# Editing a nanobody against a bacterial Rieske protein

The starting design was a 126-residue nanobody (VHH) modelled against a bacterial Rieske domain-containing protein. Every structure and every change in binding described here was predicted by computation, and none was checked by experiment.

Target sequence: MSDSAPRTRRAWPVAKVDEIPRGGRKVVEVAGRSVGVFNINGTFVAALNVCPHEGAPVCLGRVAGTTLPSSPGEFRWGREGEILTCPWHGWEFDLLTGRALADRRKRLRLYPVTVEDDTIFVTI

Starting design: EVQLVESGGGLVQPGGSLRLSCAASGRTSGIDYMAWYRQAPGKGRELVAGILSGGGANYADSVKGRFTISRDNAKNTLYLQMNSLRPEDTAVYYCVAIDLSRGVVTLRDPNAYDYWGQGTLVTVSS

Structure prediction before any mutation:
Amino acid sequence: MSDSAPRTRRAWPVAKVDEIPRGGRKVVEVAGRSVGVFNINGTFVAALNVCPHEGAPVCLGRVAGTTLPSSPGEFRWGREGEILTCPWHGWEFDLLTGRALADRRKRLRLYPVTVEDDTIFVTI
Amino acid sequence: EVQLVESGGGLVQPGGSLRLSCAASGRTSGIDYMAWYRQAPGKGRELVAGILSGGGANYADSVKGRFTISRDNAKNTLYLQMNSLRPEDTAVYYCVAIDLSRGVVTLRDPNAYDYWGQGTLVTVSS
Repeated sequence: MSDSAPRTRRAWPVAKVDEIPRGGRKVVEVAGRSVGVFNINGTFVAALNVCPHEGAPVCLGRVAGTTLPSSPGEFRWGREGEILTCPWHGWEFDLLTGRALADRRKRLRLYPVTVEDDTIFVTI
Repeated sequence: EVQLVESGGGLVQPGGSLRLSCAASGRTSGIDYMAWYRQAPGKGRELVAGILSGGGANYADSVKGRFTISRDNAKNTLYLQMNSLRPEDTAVYYCVAIDLSRGVVTLRDPNAYDYWGQGTLVTVSS
């Protein structure tokens, strides 16, 4: 028997569903970490509140849309409610995948989220 | 509600070091992000460094590699270790914090911060 025991993860209750309406967020401390819990069009997403670029409190940033690929001289906007912008240097992150839009090598740390009896749980 | 009290300022020669402390008291349970601001004579206030309760830290470009922010959550105390000090670091240093209920903030906007200490003077002079 060669493997060590896996690290035990726990589901932590963080909020009731009605505390985080669509487009809202709540920043909580979970297992010693600052975690932002976002309601993205009915889907709950939990992210570590540390920007992978420079360590800033990323979950205090604005959630909005972003410019989409377009021809020169055109303006296209989309993905409203899905893009988190870090409040320090303005890096944009796709909340659904965690990836930075400008540098796919950088990503938010996302945590699994479950809902049980109107309580949101984050697994860390 | 939340009170922030800085200490550790003083006179130091260029190239020297100082360690600032900030004691937080009162209703500290709503405080996650704490930071140091400074105001040099005749200048506006600027963010120096900030840190989350979980340890994520961010720094102004002018202090990266010289200053280290840290905190002791059990003591509700914020620290700034300042090494390789320069005359341009001369300023009043303020401990600041954001109430978690704030939501979206702009970190470089002094109005984003709900709580401000009285400040501690750091003078870097030969």

Residues are numbered sequentially along each chain, without an antibody numbering scheme.

The nanobody sat on a surface made mostly of loops. In CDR1, D32 hydrogen-bonded to target S34, and Y33 rested on target P57. In CDR2, L52 lay against target N49, V50 and P57, A57 made a backbone hydrogen bond with target G55, and N58 touched target A56. From the framework, L47 met target W88, and K64 formed a salt bridge with target E54.

In CDR3, L100 touched target V27, V104 lay along target G61 and R62, and V105 paired its backbone with that of target L60. Binder L107 nestled among target P57, P87 and W88, while binder R108 leaned on that tryptophan and hydrogen-bonded to its backbone.

Each step was compared with the baseline, meaning the best design up to that point.

## 1. G56S and G103P

With G56S in CDR2 and G103P in CDR3, predicted affinity increased. Both glycines had only grazed the target. S56 now rested on target V50 and hydrogen-bonded to the backbone of target G55, while P103 met target R62. The backbone bond to target L60 passed from binder V105 to V104, which also gained packing on target L60 and P87. Replacing flexible glycines may have steadied the loops, though neither edit could be credited alone. Both entered the baseline.

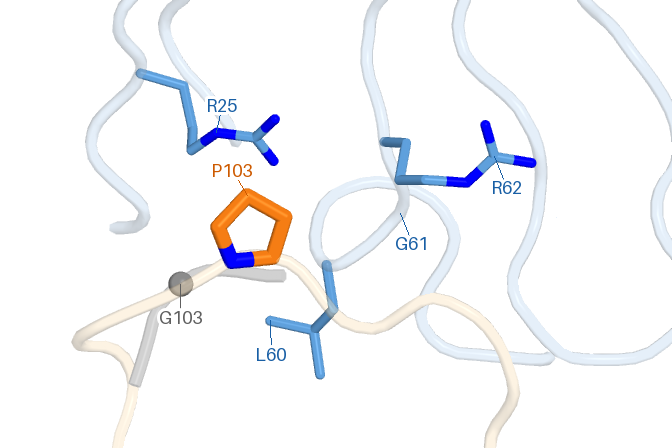
G103P beside target R25, L60, G61 and R62, with the old side chain gray, the new one orange and target residues blue. Here and below, any dashes link polar atoms that lie close in one sampled model; the text follows the consensus of the predictions, so the two can differ.

## 2. S56R and Y59T

The CDR2 edits S56R and Y59T were predicted to be severely damaging. Arginine still touched target V50 but lost serine's hydrogen bond to the backbone of target G55. Position 59 only brushed target W88 before and after. The missing bond may have mattered, but the edits were not separated. Neither was kept.

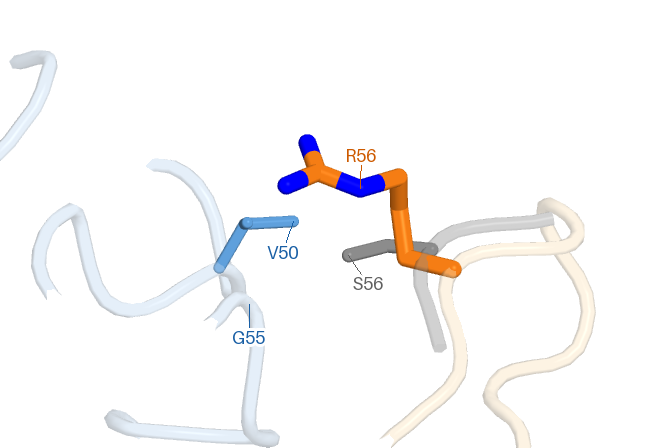
S56R with target V50 and G55.

## 3. L52F and Y59V

Combining L52F and Y59V in CDR2 gave a design far inferior by the score, so the baseline stood. L52 had fitted against target N49 and P57, while Y59 had scarcely reached target W88. The variant could not be placed reliably on the target. A rigid ring may have crowded position 52, or losing tyrosine may have unsettled the nanobody itself.

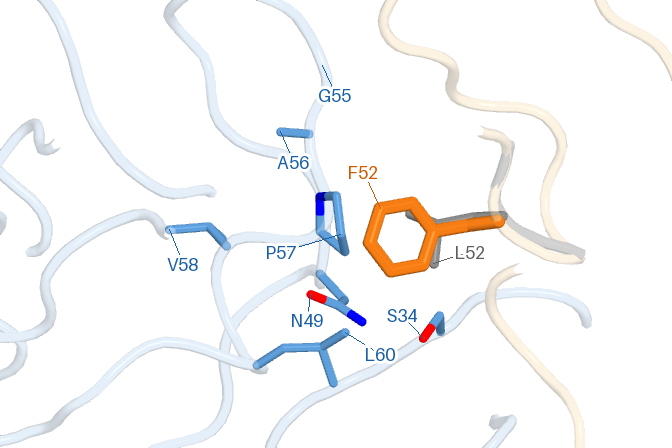
L52F laid onto the earlier design's pose, near target S34, N49, P57 and L60.

## 4. L107Y

L107Y in CDR3 sharply decreased predicted affinity and was discarded. Leucine had occupied the nonpolar hollow between target P57, P87 and W88, with a backbone hydrogen bond to P87. No dependable binding position emerged for the variant. Tyrosine's long, flat ring and polar tip probably suited that space poorly.

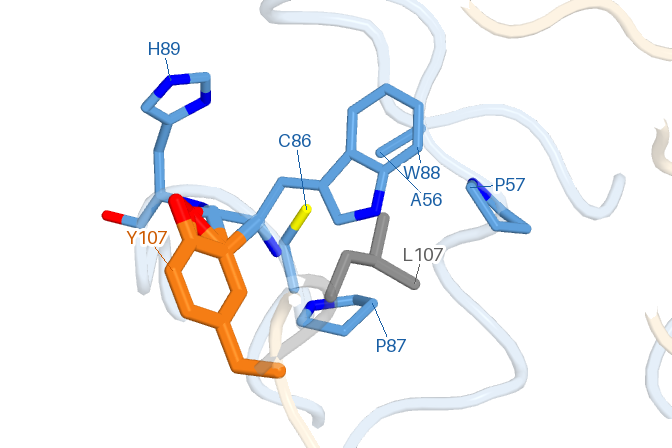
L107Y among target P57, P87, W88 and H89.

## 5. V105T

V105T in CDR3 was predicted to be advantageous and joined the baseline. Both valine and threonine lay against target R62, so the contacts did not explain the gain. Threonine has nearly valine's shape, with a hydroxyl replacing a methyl group, which may have made it a better neighbour for a charged arginine.

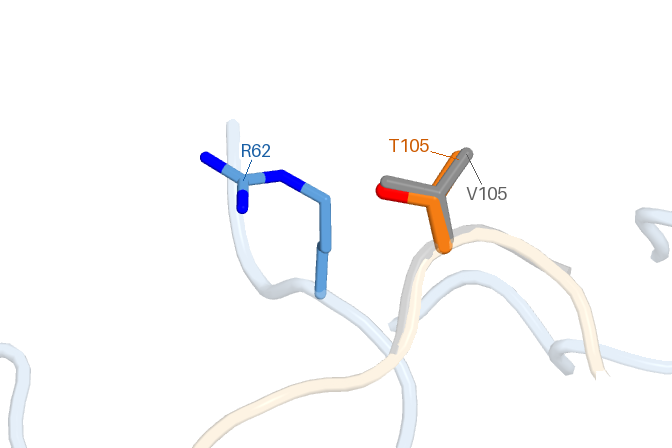
V105T next to target R62.

## 6. Y33F and S56G

Y33F in CDR1, together with the CDR2 reversion S56G, greatly decreased predicted affinity. Phenylalanine preserved the packing on target P57 and L60, but glycine gave up contact with target V50 and the bond to target G55. Binder R108 lost its packing on target W88 and gained a hydrogen bond to target H89. Losing the serine, the tyrosine hydroxyl or both could have been responsible. The baseline was unchanged.

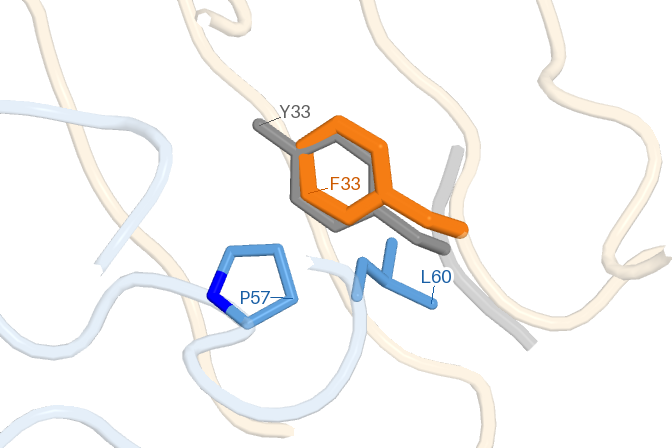
Y33F with target P57 and L60.

## 7. L52N

The CDR2 edit L52N was superior by the score and was carried forward. Leucine had pressed against target N49 and P57. Asparagine instead touched target S34 and hydrogen-bonded to the backbone of target N49. Binder D32 also gained packing on target V27 and a hydrogen bond to target N49. An amide of about leucine's size apparently satisfied a polar backbone group that a hydrocarbon could only cover.

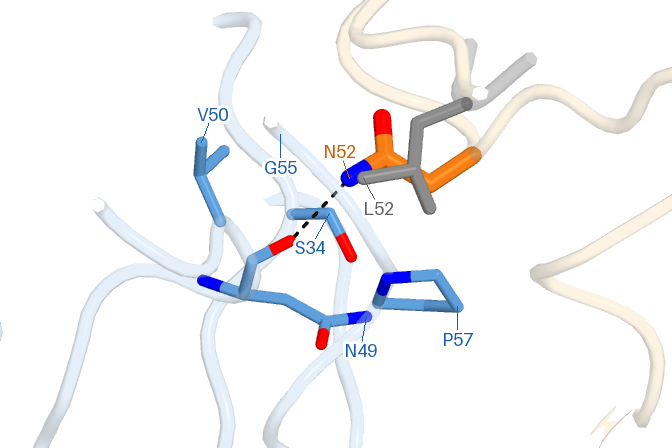
L52N amid target S34, N49, V50, G55 and P57.

## 8. R108Y

R108Y in CDR3 was predicted to be highly damaging and was dropped. Arginine had lain against target W88, hydrogen-bonding to its backbone and to target H89. Tyrosine touched target E82 instead, and the nanobody shifted. Binder S56 lost its packing on target V50, as did binder N58 on target A56 and W88. The ring seemed incompatible with the previous seating.

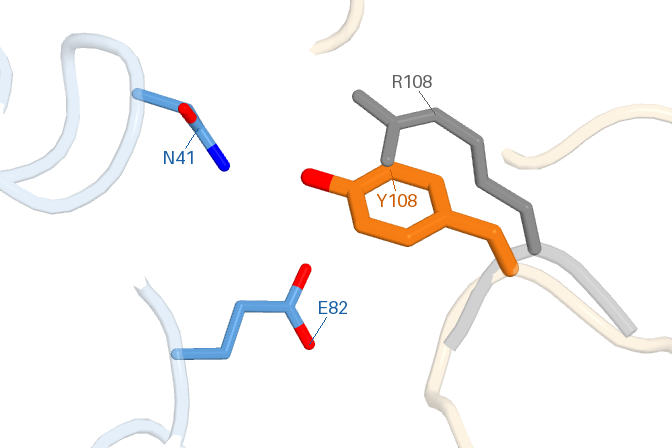
R108Y near target N41 and E82, with the old binder laid onto the new pose.

## 9. R108G

With R108G at the same position, predicted affinity decreased, and the baseline held. Glycine hardly reached target W88 and made none of arginine's hydrogen bonds. Binder N58 also lost its contact with that tryptophan. Removing the side chain probably left the target's indole ring less covered and the binder's loop more mobile.

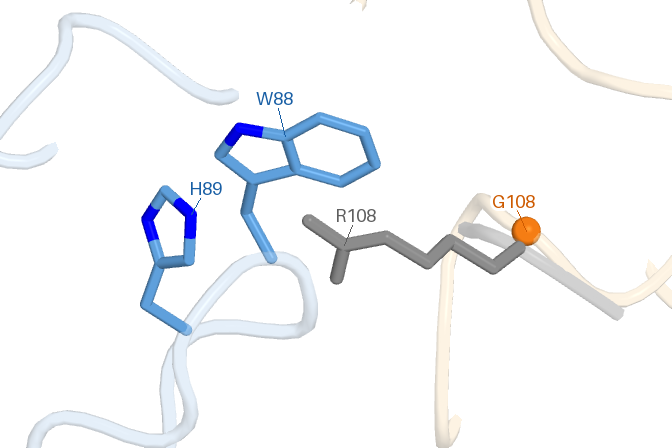
R108G beside target W88 and H89.

## 10. Y33S

Y33S in CDR1 was far inferior by the score and was not retained. Tyrosine had covered target P57 and L60, whereas the serine variant had no trustworthy modelled placement. Serine offers a hydroxyl but little nonpolar surface, and was probably too short to span this hydrophobic patch.

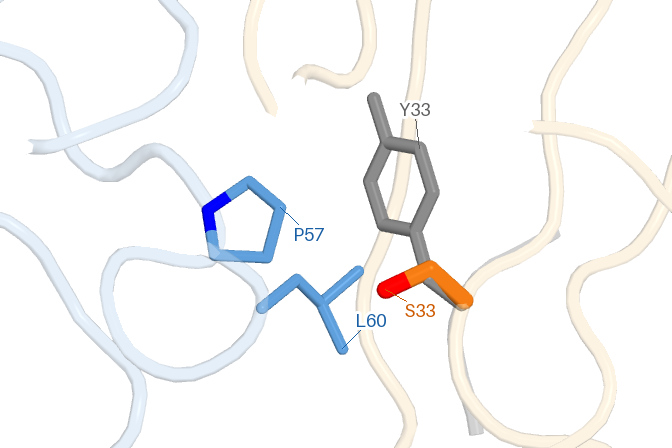
Y33S laid onto the earlier design's pose, with target P57 and L60.

## 11. S53H

S53H in CDR2 was predicted to be tolerated, with essentially no change. Both side chains rested against target E29, and histidine added no new interaction. The position appeared to have room for a larger polar residue without rewarding it. Serine remained in the baseline.

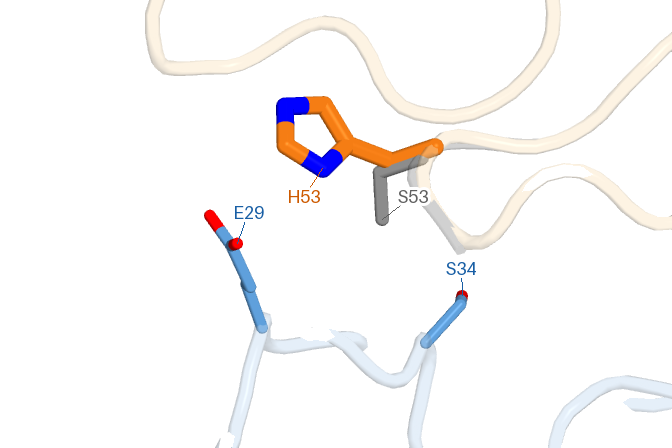
S53H near target E29 and S34.

## 12. N58R

After N58R in CDR2, predicted affinity decreased steeply. Arginine retained asparagine's contacts with target A56 and W88, reached target G55, and engaged target E54 through a salt bridge and a hydrogen bond to its backbone. However, binder K64 lost its own salt bridge to that glutamate, and binder S56 came away from target V50. The new interactions seem to have displaced useful existing ones, and the edit was discarded.

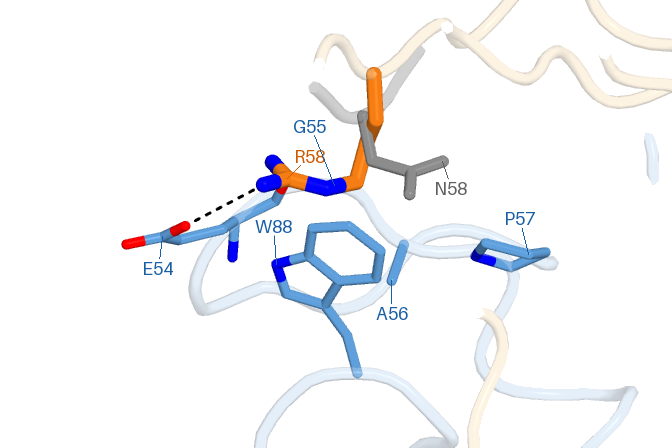
N58R alongside target E54, G55, A56, P57 and W88.

## 13. D32L and N58F

D32L in CDR1 and N58F in CDR2 were jointly predicted to be damaging, and neither was adopted. Leucine still touched target V27 but could not make aspartate's hydrogen bonds to target S34 and N49. Phenylalanine extended position 58's packing to target E54 and G55. Meanwhile, binder S56 lost its hold on target V50 and G55, and binder L100 left target V27. The added nonpolar surface apparently did not repay these losses, though each edit's share was unclear.

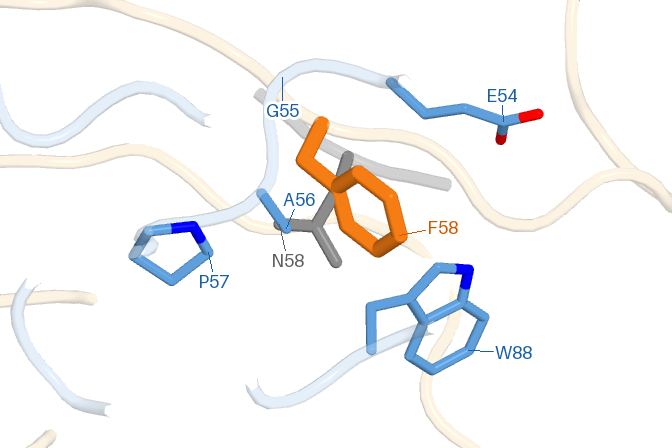
N58F with target E54, G55, A56, P57 and W88.

## 14. R108I

R108I in CDR3 left predicted affinity about the same, and arginine stayed in the baseline. Isoleucine lost the hydrogen bonds to target W88 and H89 but still lay against the tryptophan. Binder T105 also gained packing on target R62. Set beside the tyrosine and glycine variants, this suggested that covering target W88 mattered more than arginine's charge or hydrogen bonds.

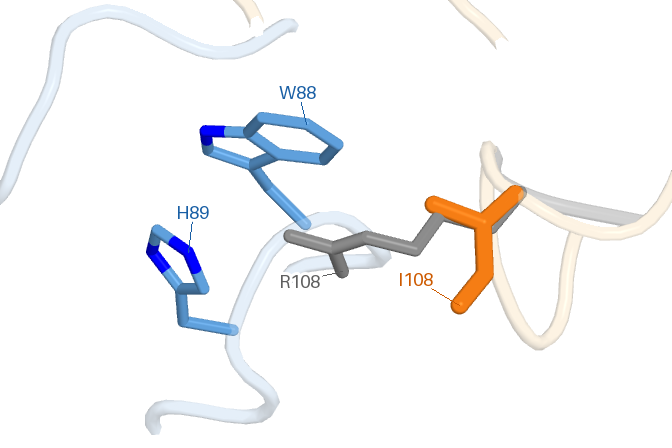
R108I next to target W88 and H89.

## 15. T106W and L107F

The adjacent CDR3 edits T106W and L107F were far inferior by the score and were dropped. T106 had only skimmed target P87, while L107 had filled the space between target P57, P87 and W88. The variant's position on the target was too uncertain to interpret. Either bulky ring could have disrupted the loop's fit.

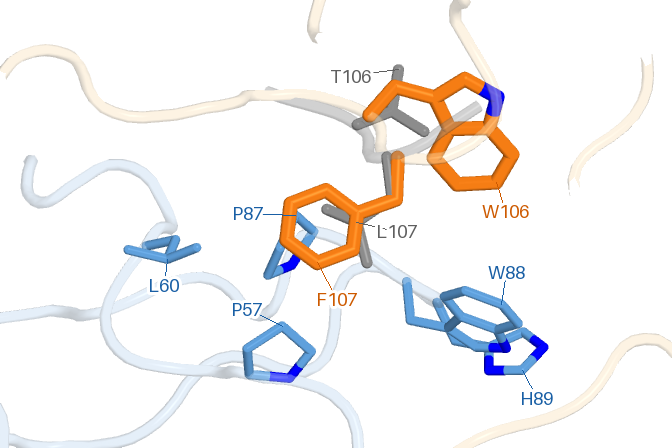
T106W and L107F near target P57, L60, P87, W88 and H89.

## 16. L107F

L107F alone was predicted to be severely damaging, so leucine stayed. Again the nanobody lacked a reliable placement, showing that T106W was not needed for such a loss. Since phenylalanine has no hydroxyl, its shared outcome with tyrosine pointed to size and shape. The hollow between target P57, P87 and W88 probably accepted a branched leucine more readily than a flat ring.

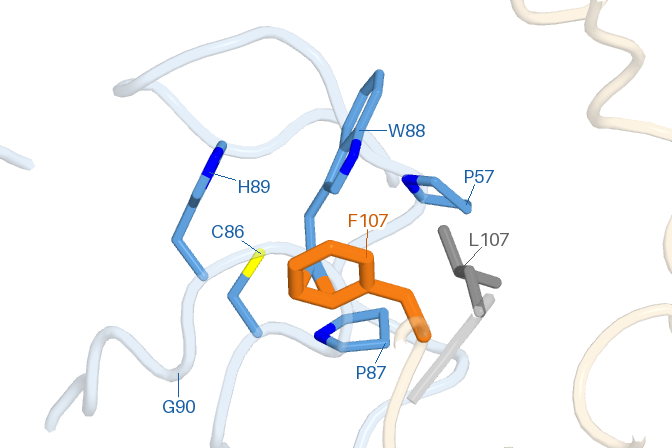
L107F among target P57, C86, P87, W88 and H89.

## 17. G54D

G54D in CDR2 caused a large decrease in predicted affinity and was not kept. Like glycine, aspartate only grazed target G32, R33 and S34, though it also brushed target L48 and V50. Binder N52 traded target S34 for P57, binder S56 lost its bond to target G55, and binder N58 left target W88. New packing by binder I98 on target L60 and binder T105 on target R62 did not compensate. Glycine may have allowed a turn that positioned its neighbours.

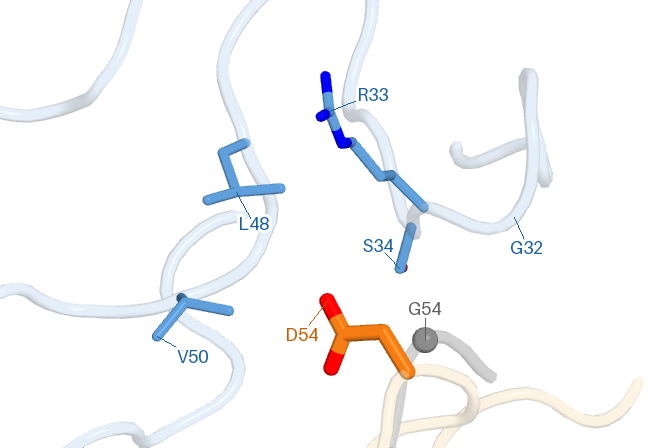
G54D beside target G32, R33, S34, L48 and V50.

## 18. Y33I

Y33I in CDR1 was predicted to be strongly damaging, leaving the baseline in place. Isoleucine still touched target P57 and L60, but binder S56 lost its bond to target G55, and binder N58 lost contact with target W88. Hydrophobic contact alone seemed insufficient here. Tyrosine's particular shape may have helped seat CDR2.

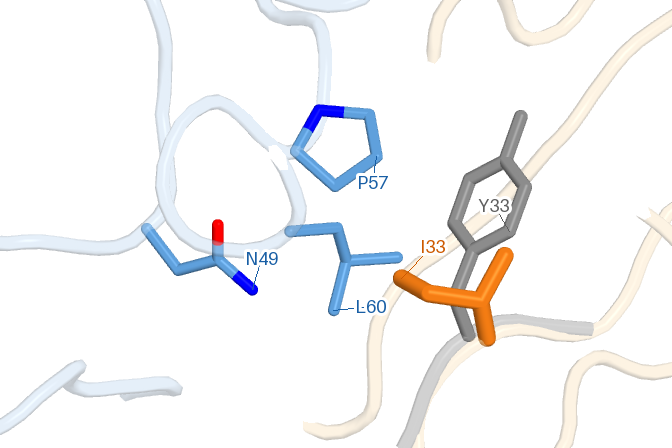
Y33I with target N49, P57 and L60.

## The final design

The best design was the baseline established in step 7, carrying L52N, G56S, G103P and V105T. It was far superior to the start by the score, and its interface was predicted with confidence. In that model, binder T105 hydrogen-bonded to target R62, a possible explanation for step 5.

Final sequence: EVQLVESGGGLVQPGGSLRLSCAASGRTSGIDYMAWYRQAPGKGRELVAGINSGGSANYADSVKGRFTISRDNAKNTLYLQMNSLRPEDTAVYYCVAIDLSRPVTTLRDPNAYDYWGQGTLVTVSS

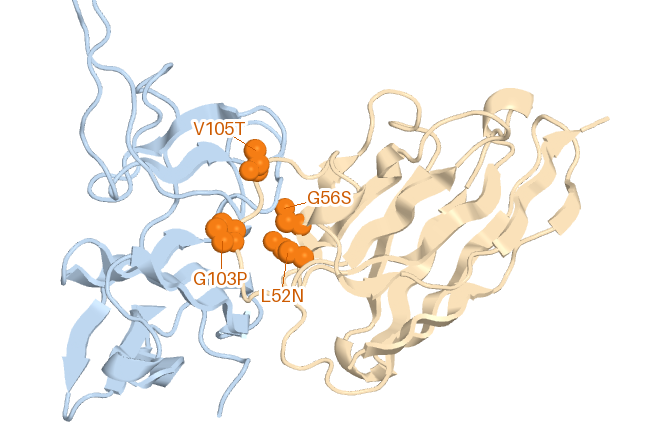
The whole final complex, with the target pale blue, the binder pale orange and side chains that differ from the start as orange spheres.

## What this target wants from a binder

The predictions favored closely fitted cover for the nonpolar surface formed by target P57, L60, P87 and W88. On the binder, that meant tyrosine at 33, leucine at 107, and a side chain at 108 able to lie against the tryptophan, as arginine and isoleucine both did. Binder V104 and L107 also fastened CDR3 to the target through backbone hydrogen bonds.

Around this core, the predictions favored compact polar residues: asparagine at binder 52 for the backbone of target N49, and threonine at binder 105 beside target R62. Serine at 56 and proline at 103 were favored as a pair. Binder D32, N58 and K64 supplied further contacts, while position 53 accepted serine or histidine.

The predictions argued against aromatic rings at binder 107, tyrosine or glycine at 108, serine or isoleucine at 33, aspartate in place of G54, and an arginine at 58 that competed with K64. A side chain's new contacts were a poor guide when its neighbours lost theirs.